User: How does a nanobody grip a site where strands rich in lysine and arginine lie beside helices bearing nonpolar side chains? The target is an Arm DNA-binding domain-containing protein from Alphaproteobacteria.

Target sequence: MPNYHLTKSKIDRIKATEKEVVYWDEALSGFGLRVKPSGVKSFVIQYRNRQTGRSKRKTLGRYGPTLSLNEAREMARGLLADVLRGADPVAEARSIRQSANMSDLAEQYLSEHA

Starting nanobody: QVQLAESGGGLVQPGGSLRLSCSASGGIDDLDDAGWYRQAPGKQRELVASISGILRPSTNYADSVKGRFTISRDNVEKRVYLEMNNLKPEDTAVYYCNADDDGDNYWGQGTQVTVSS

The predicted pose of the binder on its target:
Amino acid sequence: MPNYHLTKSKIDRIKATEKEVVYWDEALSGFGLRVKPSGVKSFVIQYRNRQTGRSKRKTLGRYGPTLSLNEAREMARGLLADVLRGADPVAEARSIRQSANMSDLAEQYLSEHA
Amino acid sequence: QVQLAESGGGLVQPGGSLRLSCSASGGIDDLDDAGWYRQAPGKQRELVASISGILRPSTNYADSVKGRFTISRDNVEKRVYLEMNNLKPEDTAVYYCNADDDGDNYWGQGTQVTVSS
Repeated sequence: MPNYHLTKSKIDRIKATEKEVVYWDEALSGFGLRVKPSGVKSFVIQYRNRQTGRSKRKTLGRYGPTLSLNEAREMARGLLADVLRGADPVAEARSIRQSANMSDLAEQYLSEHA
Repeated sequence: QVQLAESGGGLVQPGGSLRLSCSASGGIDDLDDAGWYRQAPGKQRELVASISGILRPSTNYADSVKGRFTISRDNVEKRVYLEMNNLKPEDTAVYYCNADDDGDNYWGQGTQVTVSS
């Protein structure tokens, strides 16, 4: 898989193709930029879950005003380090959901089992 | 392998509400980069709403639905929702769920929404 020296200027010049392409960062293994045929650019991490042995790829967020290359790389560095210690970034994201929509989830469960 | 299934469509009067649900089965881990599209007869499929990313999520809405529709996602239960309020006849279409998981992209079979008096 080709490693790429990711910089803001290079990311801005990357053009979409007919197929989705991931440009893996040379500096941080498991961190990359996904470019969809639509032209949307998003940062991803890829890692192996230490407990299950499964390879996973997760979208961190869309490149743009809300998420810069530097922010995304720092986020990815922390998450990938946590994976090496046996953590699962998906489990951390799960704890956030309980603050927002518990009543909606309960109502939907009841309607599916009524 | 992975399948997305929409539910919650139906017939409603103008001004009514519906909530669409999309559930994933077949060994999916997460619903990354998830969204709802719709296609009315004789028209191209268009994006309605999307939510992208798991750590820095951002939402996007078509101008025609802003303020009336709300997308949400539950990555524990593997579901994506579209709450549709103040429905109008022009919202009549087949609505499709779309999501990424581990670098792959999936579509559901669609659910019919009909807004008519």

Model: It has to reconcile charged groups, which are costly to bury unpaired, with nonpolar ones, which favor burial. All structures and outcomes here are computed predictions, not measurements. Numbering runs sequentially along each chain rather than by an antibody scheme. Each trial makes substitutions in the template, the best binder so far, and is compared with it.

User: What about aspartate 100 to asparagine and asparagine 105 to glutamine, in CDR3? Asp100 forms salt bridges with target Arg34 and Lys36, while Asn105 grazes that lysine.

Model: The ranking is essentially unchanged, so the template stays. Asn100 has no lasting contact, and Gln105 brushes target Glu20. Binder Asp102 gains a salt bridge with target Lys56, which may help offset the loss.

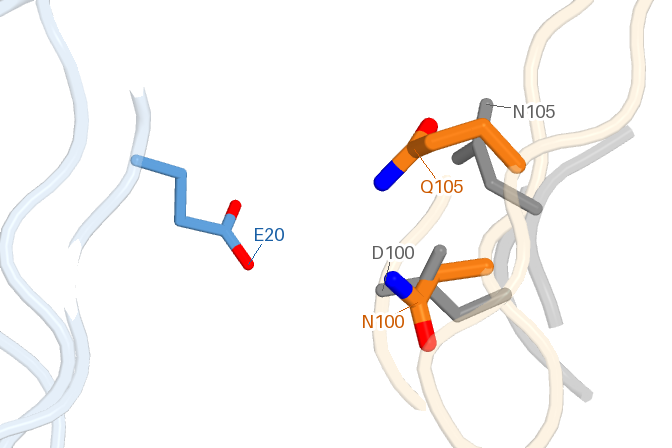
Aspartate 100 to asparagine and asparagine 105 to glutamine near target Glu20, with old side chains gray, new ones orange and target residues blue. Dashes in these pictures mark polar contacts in a single prediction; some don't hold up in repeat predictions, and the text doesn't count them.

User: In CDR2, how do serine 52 to threonine and glycine 53 to histidine fare? Ser52 lightly touches target Ser42, Thr59 and Arg62, and Gly53 skims target Thr59 through Gly61.

Model: The pair ranks worse. No reliable binding arrangement emerges, so new contacts are unknown. Histidine may crowd the target strand where glycine fits.

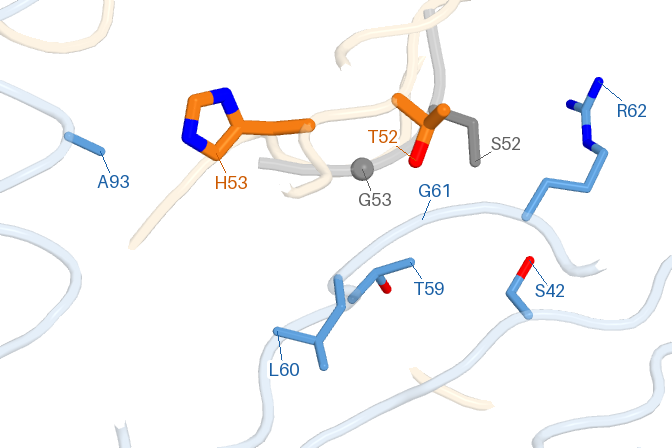
Serine 52 to threonine and glycine 53 to histidine, overlaid on the template's pose beside target Thr59 through Arg62.

User: Take aspartate 33 to serine in CDR1 with leucine 55 to tryptophan in CDR2. Asp33 pairs with target Arg34, and Leu55 rests against target Met75 and Leu79.

Model: This ranks worse, and the binder's placement is uncertain. Either the lost charge or the bulky indole could be responsible.

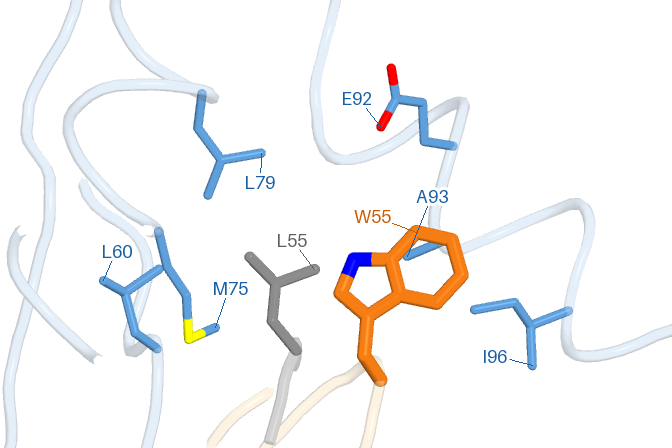
Leucine 55 to tryptophan, overlaid on the template's pose near target Met75, Leu79 and Ala93.

User: Suppose leucine 55 to methionine, at that same patch, accompanies aspartate 102 to asparagine. In CDR3, Asp102 pairs with target Lys58 and hydrogen-bonds to the backbone of target Arg57.

Model: That ranks better and becomes the template. Met55 keeps leucine's contacts, adds target Leu60 and Ala93, and forms a backbone hydrogen bond with Leu60. Asn102 keeps its hydrogen bond without the salt bridge, and binder Asp33 gains a hydrogen bond to target Thr59. Flexible methionine plausibly fits the nonpolar patch better, though neither substitution is tested alone.

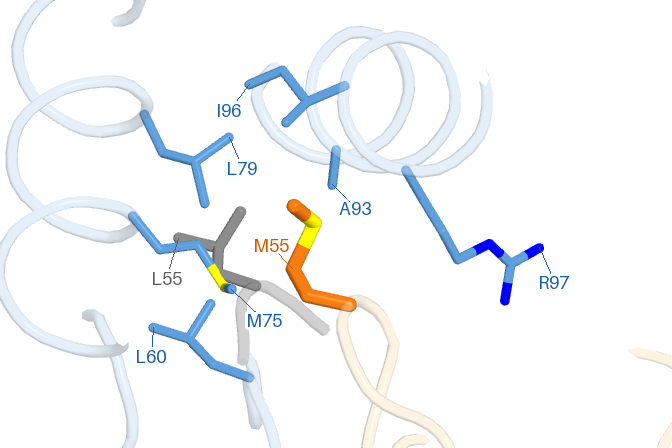
Leucine 55 to methionine among target Leu60, Met75, Leu79 and Ala93.

User: What of methionine 55 to glutamine, in that patch, with arginine 56 to tyrosine? Arg56 pairs with target Glu71, lies against Leu67, and bonds to the backbones of Leu60 and Thr66.

Model: It ranks far worse, with no dependable pose. Glutamine brings a polar amide to a nonpolar surface, and tyrosine cannot form the salt bridge, so both may contribute.

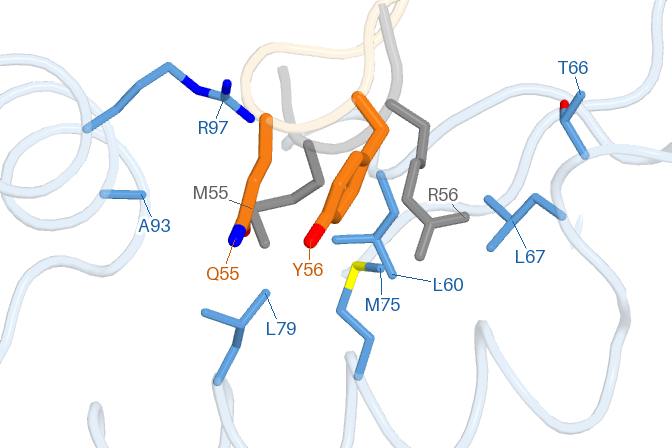
Methionine 55 to glutamine and arginine 56 to tyrosine near target Leu60, Leu67 and Met75.

User: Consider leucine 31 to valine in CDR1 and proline 57 to isoleucine in CDR2. Leu31 has no stable contact, while Pro57 leans on target Arg97.

Model: The variant ranks better, and both substitutions carry forward. Neither new residue holds a contact, but the binder shifts. Its Ile54 gains packing and a backbone bond with target Leu60, its Asp32 pairs with target Lys58, and its Asp100 loses target Arg34. Removing proline's ring may let CDR2 settle differently.

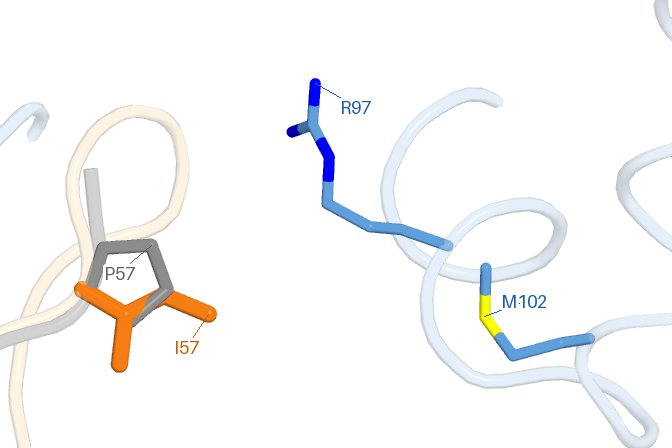
Proline 57 to isoleucine near target Arg97 and Met102.

User: And aspartate 32 to leucine with asparagine 102 to aspartate? Asp32 pairs with target Lys58 and Arg94, and Asn102 bonds to the backbone of target Arg57.

Model: Together they rank far worse, leaving the pose unresolved. Earlier designs dock with Asp102, so suspicion falls more on placing leucine among positive charges.

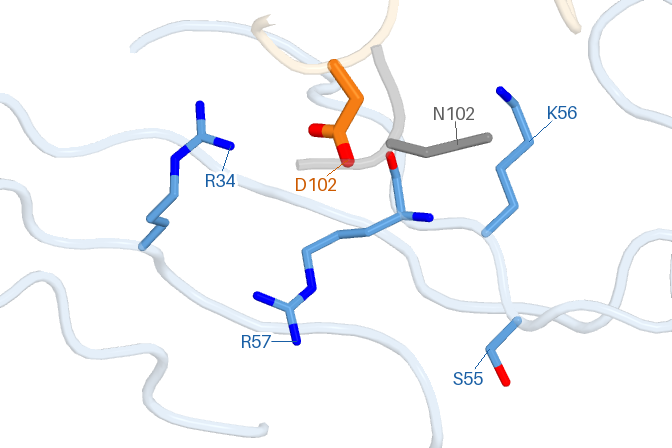
Asparagine 102 to aspartate near target Ser55, Lys56 and Arg57.

User: What happens with aspartate 33 to glycine and isoleucine 54 to threonine? Asp33 engages target Arg34 and Thr59. Ile54 nestles against target Lys58 and Leu60, and its backbone bonds to Thr59, Leu60 and Arg97.

Model: The design ranks far worse and has no trustworthy placement. Losing a charge pair and nonpolar surface at once is a likely cause.

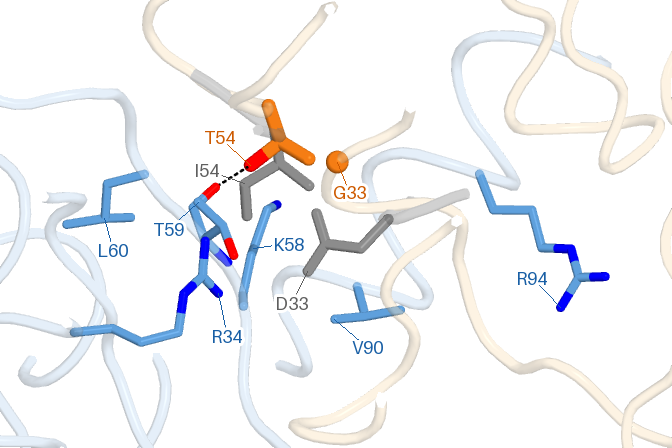
Aspartate 33 to glycine and isoleucine 54 to threonine near target Arg34, Thr59 and Leu60.

User: How about aspartate 30 to threonine with arginine 56 to glycine? Asp30 pairs with target Lys58, and Arg56 now touches target Met75 besides its earlier partners.

Model: This one ranks far worse. Thr30 hydrogen-bonds to target Lys58 and touches Val90, but Gly56 keeps none of arginine's interactions. The binder moves, and its Ile54 loses target Leu60. Arginine probably helps anchor the whole loop.

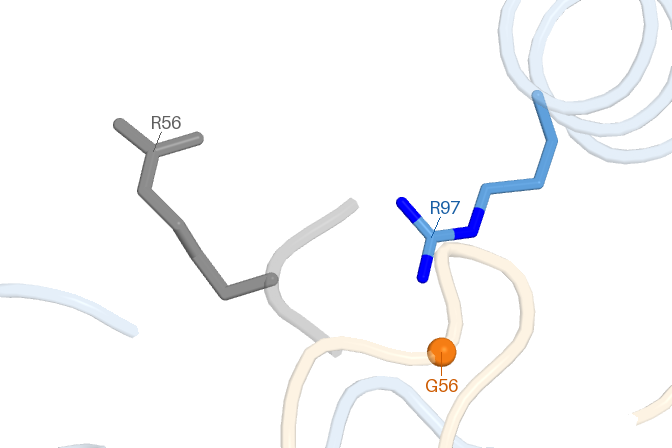
Arginine 56 to glycine near target Arg97, with the old binder superimposed on the new pose.

User: What follows from aspartate 33 to glutamate with asparagine 102 to aspartate? Asp33 contacts target Arg34 and Thr59, and Asn102 contacts target Arg57.

Model: The result ranks worse. Glu33 adds a salt bridge with target Lys36, and Asp102 adds bridges with target Lys56 and Lys58. However, binder Asp30 and Asp32 both lose that Lys58. The acids may be competing, so new salt bridges need not improve predicted binding.

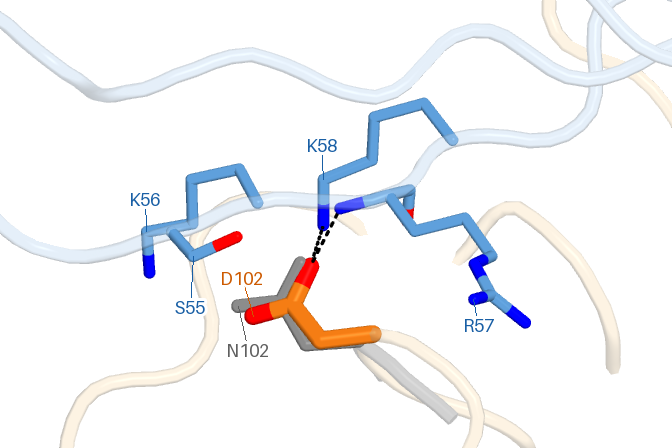
Asparagine 102 to aspartate beside target Lys56, Arg57 and Lys58.

User: Take glycine 53 to leucine with isoleucine 54 to threonine. Both old residues lie along the target strand from Lys58 to Gly61.

Model: These rank far worse, without a credible pose. Leucine may obstruct the close approach that backbone pairing needs, while threonine offers less nonpolar surface.

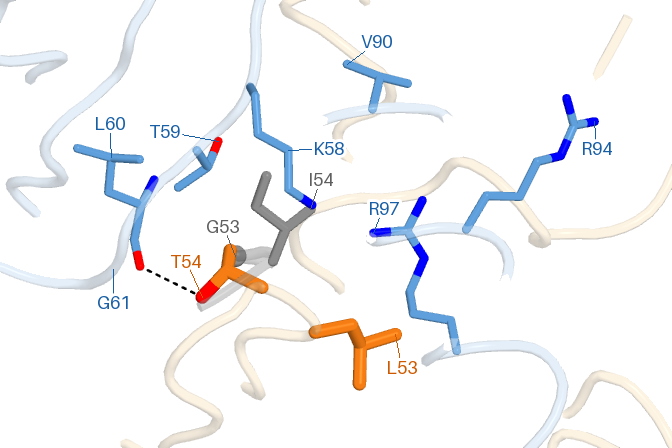
Glycine 53 to leucine and isoleucine 54 to threonine beside target Lys58 through Gly61.

User: Along that same strand, what about glycine 53 to glutamate and isoleucine 54 to arginine?

Model: The charged pair ranks far worse too, and its contacts cannot be assigned. Crowding is again plausible, as is repulsion between arginine and the basic target.

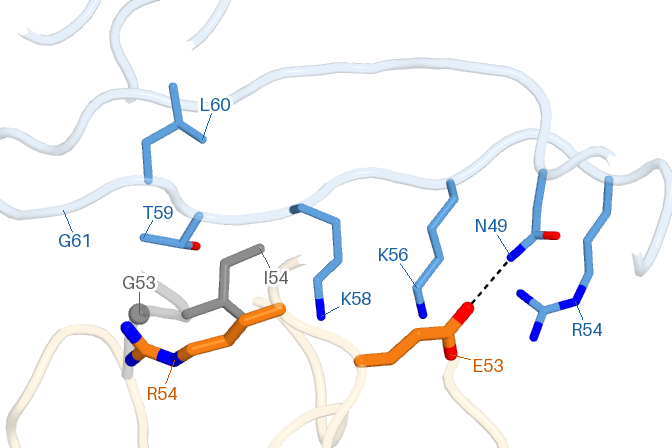
Glycine 53 to glutamate and isoleucine 54 to arginine near target Lys56, Lys58 and Leu60.

User: How do valine 31 to leucine and methionine 55 to valine compare? Val31 has no persistent contact, while Met55 sits against target Leu60, Met75 and Leu79.

Model: They rank about level with the template, which is kept. In a shifted pose, Val55 loses target Leu79 but retains Leu60, Met75 and the backbone bond. A smaller nonpolar side chain seems tolerable here.

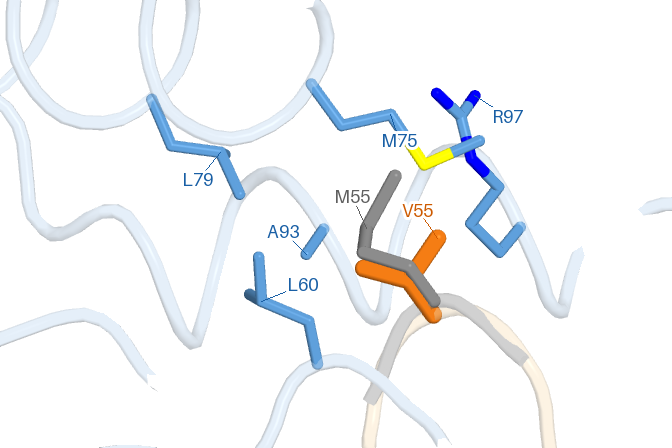
Methionine 55 to valine near target Leu60, Met75 and Leu79.

User: What about alanine 34 to isoleucine in CDR1 and serine 52 to alanine in CDR2? Neither old residue consistently touches the target.

Model: This ranks far better and becomes the template. The new residues make no lasting contact either, but the pose changes. Binder Asp29 now engages target Lys58, Val90 and Arg94, while binder Asp30 and Asp32 lose their salt bridges to that lysine. The contacts do not readily explain the gain; altered packing within the nanobody may reposition its loops.

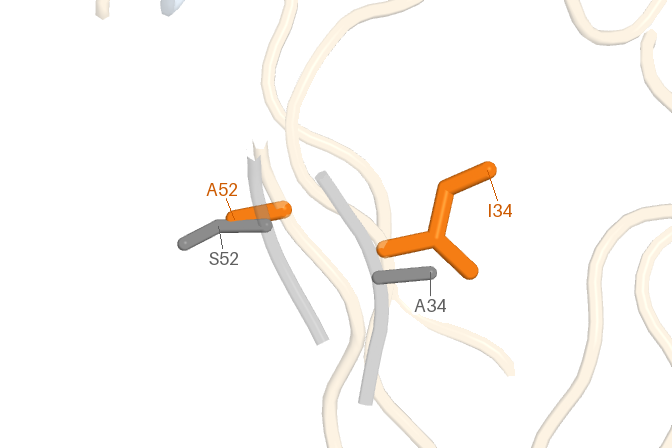
Alanine 34 to isoleucine and serine 52 to alanine, with no target residue near enough to draw.

User: Consider aspartate 33 to threonine with isoleucine 54 to leucine. Asp33 now engages target Arg34, Lys36 and Thr59, and Ile54 presses against target Leu60 and Ala93.

Model: The combination ranks far worse. Leu54 keeps that packing and the strand pairing, and adds target Val90, though its bond to Arg97 goes. Thr33 holds none of aspartate's contacts, making the missing carboxylate the likelier cause.

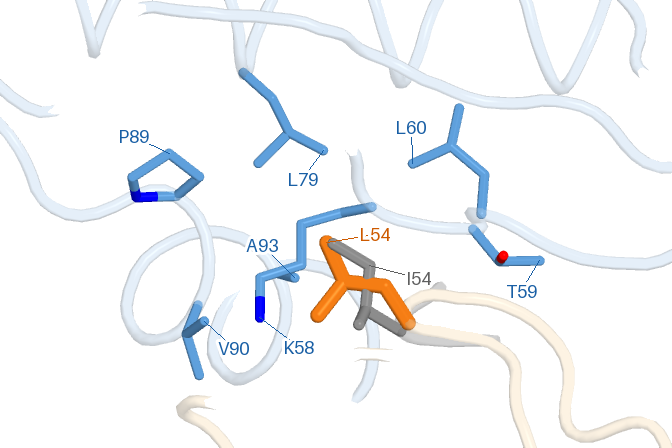
Isoleucine 54 to leucine among target Leu60, Val90 and Ala93.

User: And aspartate 32 to tyrosine with asparagine 102 to serine? Asp32 pairs with target Arg34, touches Lys58 and hydrogen-bonds to Thr59. Asn102 bonds to the backbones of target Ser55 and Arg57.

Model: That variant ranks far worse, with no convincing arrangement. Tyrosine replaces a compact charge with a bulky ring, and serine may be too short to reach the target backbone.

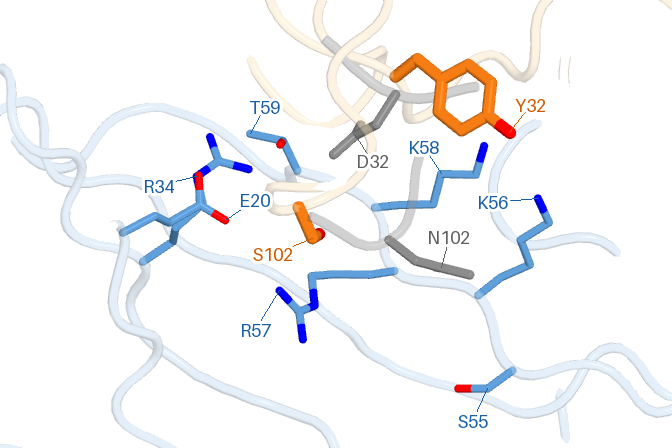
Aspartate 32 to tyrosine and asparagine 102 to serine, overlaid on the template's pose near target Arg34, Arg57 and Thr59.

User: What of isoleucine 54 to glutamine with serine 58 to tyrosine? Ile54 lies against target Leu60 and Ala93, while Ser58 just reaches target Arg62.

Model: It ranks far worse and cannot be placed reliably. A polar amide probably suits those nonpolar neighbors poorly, though tyrosine's bulk could also matter.

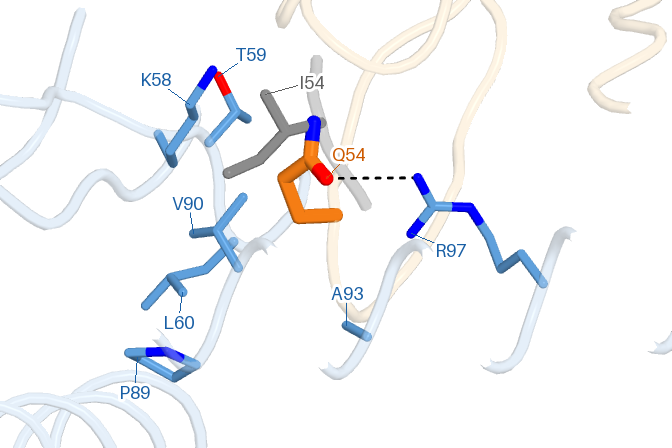
Isoleucine 54 to glutamine near target Leu60, Val90 and Ala93.

User: Which design is best overall?

Model: The current template, which ranks far better than the start and has a confidently predicted interface. It carries leucine 31 to valine, alanine 34 to isoleucine, serine 52 to alanine, leucine 55 to methionine, proline 57 to isoleucine and aspartate 102 to asparagine.

Its sequence: QVQLAESGGGLVQPGGSLRLSCSASGGIDDVDDIGWYRQAPGKQRELVASIAGIMRISTNYADSVKGRFTISRDNVEKRVYLEMNNLKPEDTAVYYCNADDNGDNYWGQGTQVTVSS

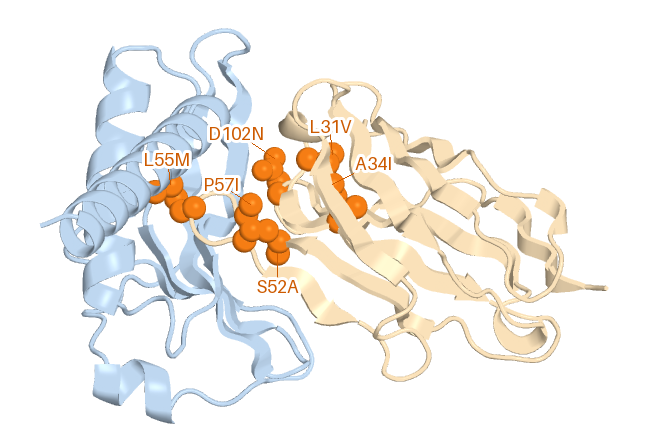
The whole final complex, with the target pale blue, the binder pale orange and side chains that differ from the start as orange spheres.

User: What does this target want from a binder?

Model: The predictions favor a CDR2 whose backbone pairs with target Thr59 and Leu60. That loop does best with glycine at 53, isoleucine at 54, a nonpolar side chain such as methionine at 55, and arginine at 56 to meet target Glu71.

They also favor CDR1 aspartates facing the basic surface, especially Asp32 and Asp33, and a neutral Asn102 in CDR3 bonding to the target backbone. Binder Ile34 and Ala52 are favored as a pair, apparently acting indirectly.

Because substitutions come in pairs, individual preferences remain inferences. The predictions argue against bulk at binder position 53, polar side chains at 54 or 55, removing the charges at 32, 33 or 56, and adding acid merely because the target is basic.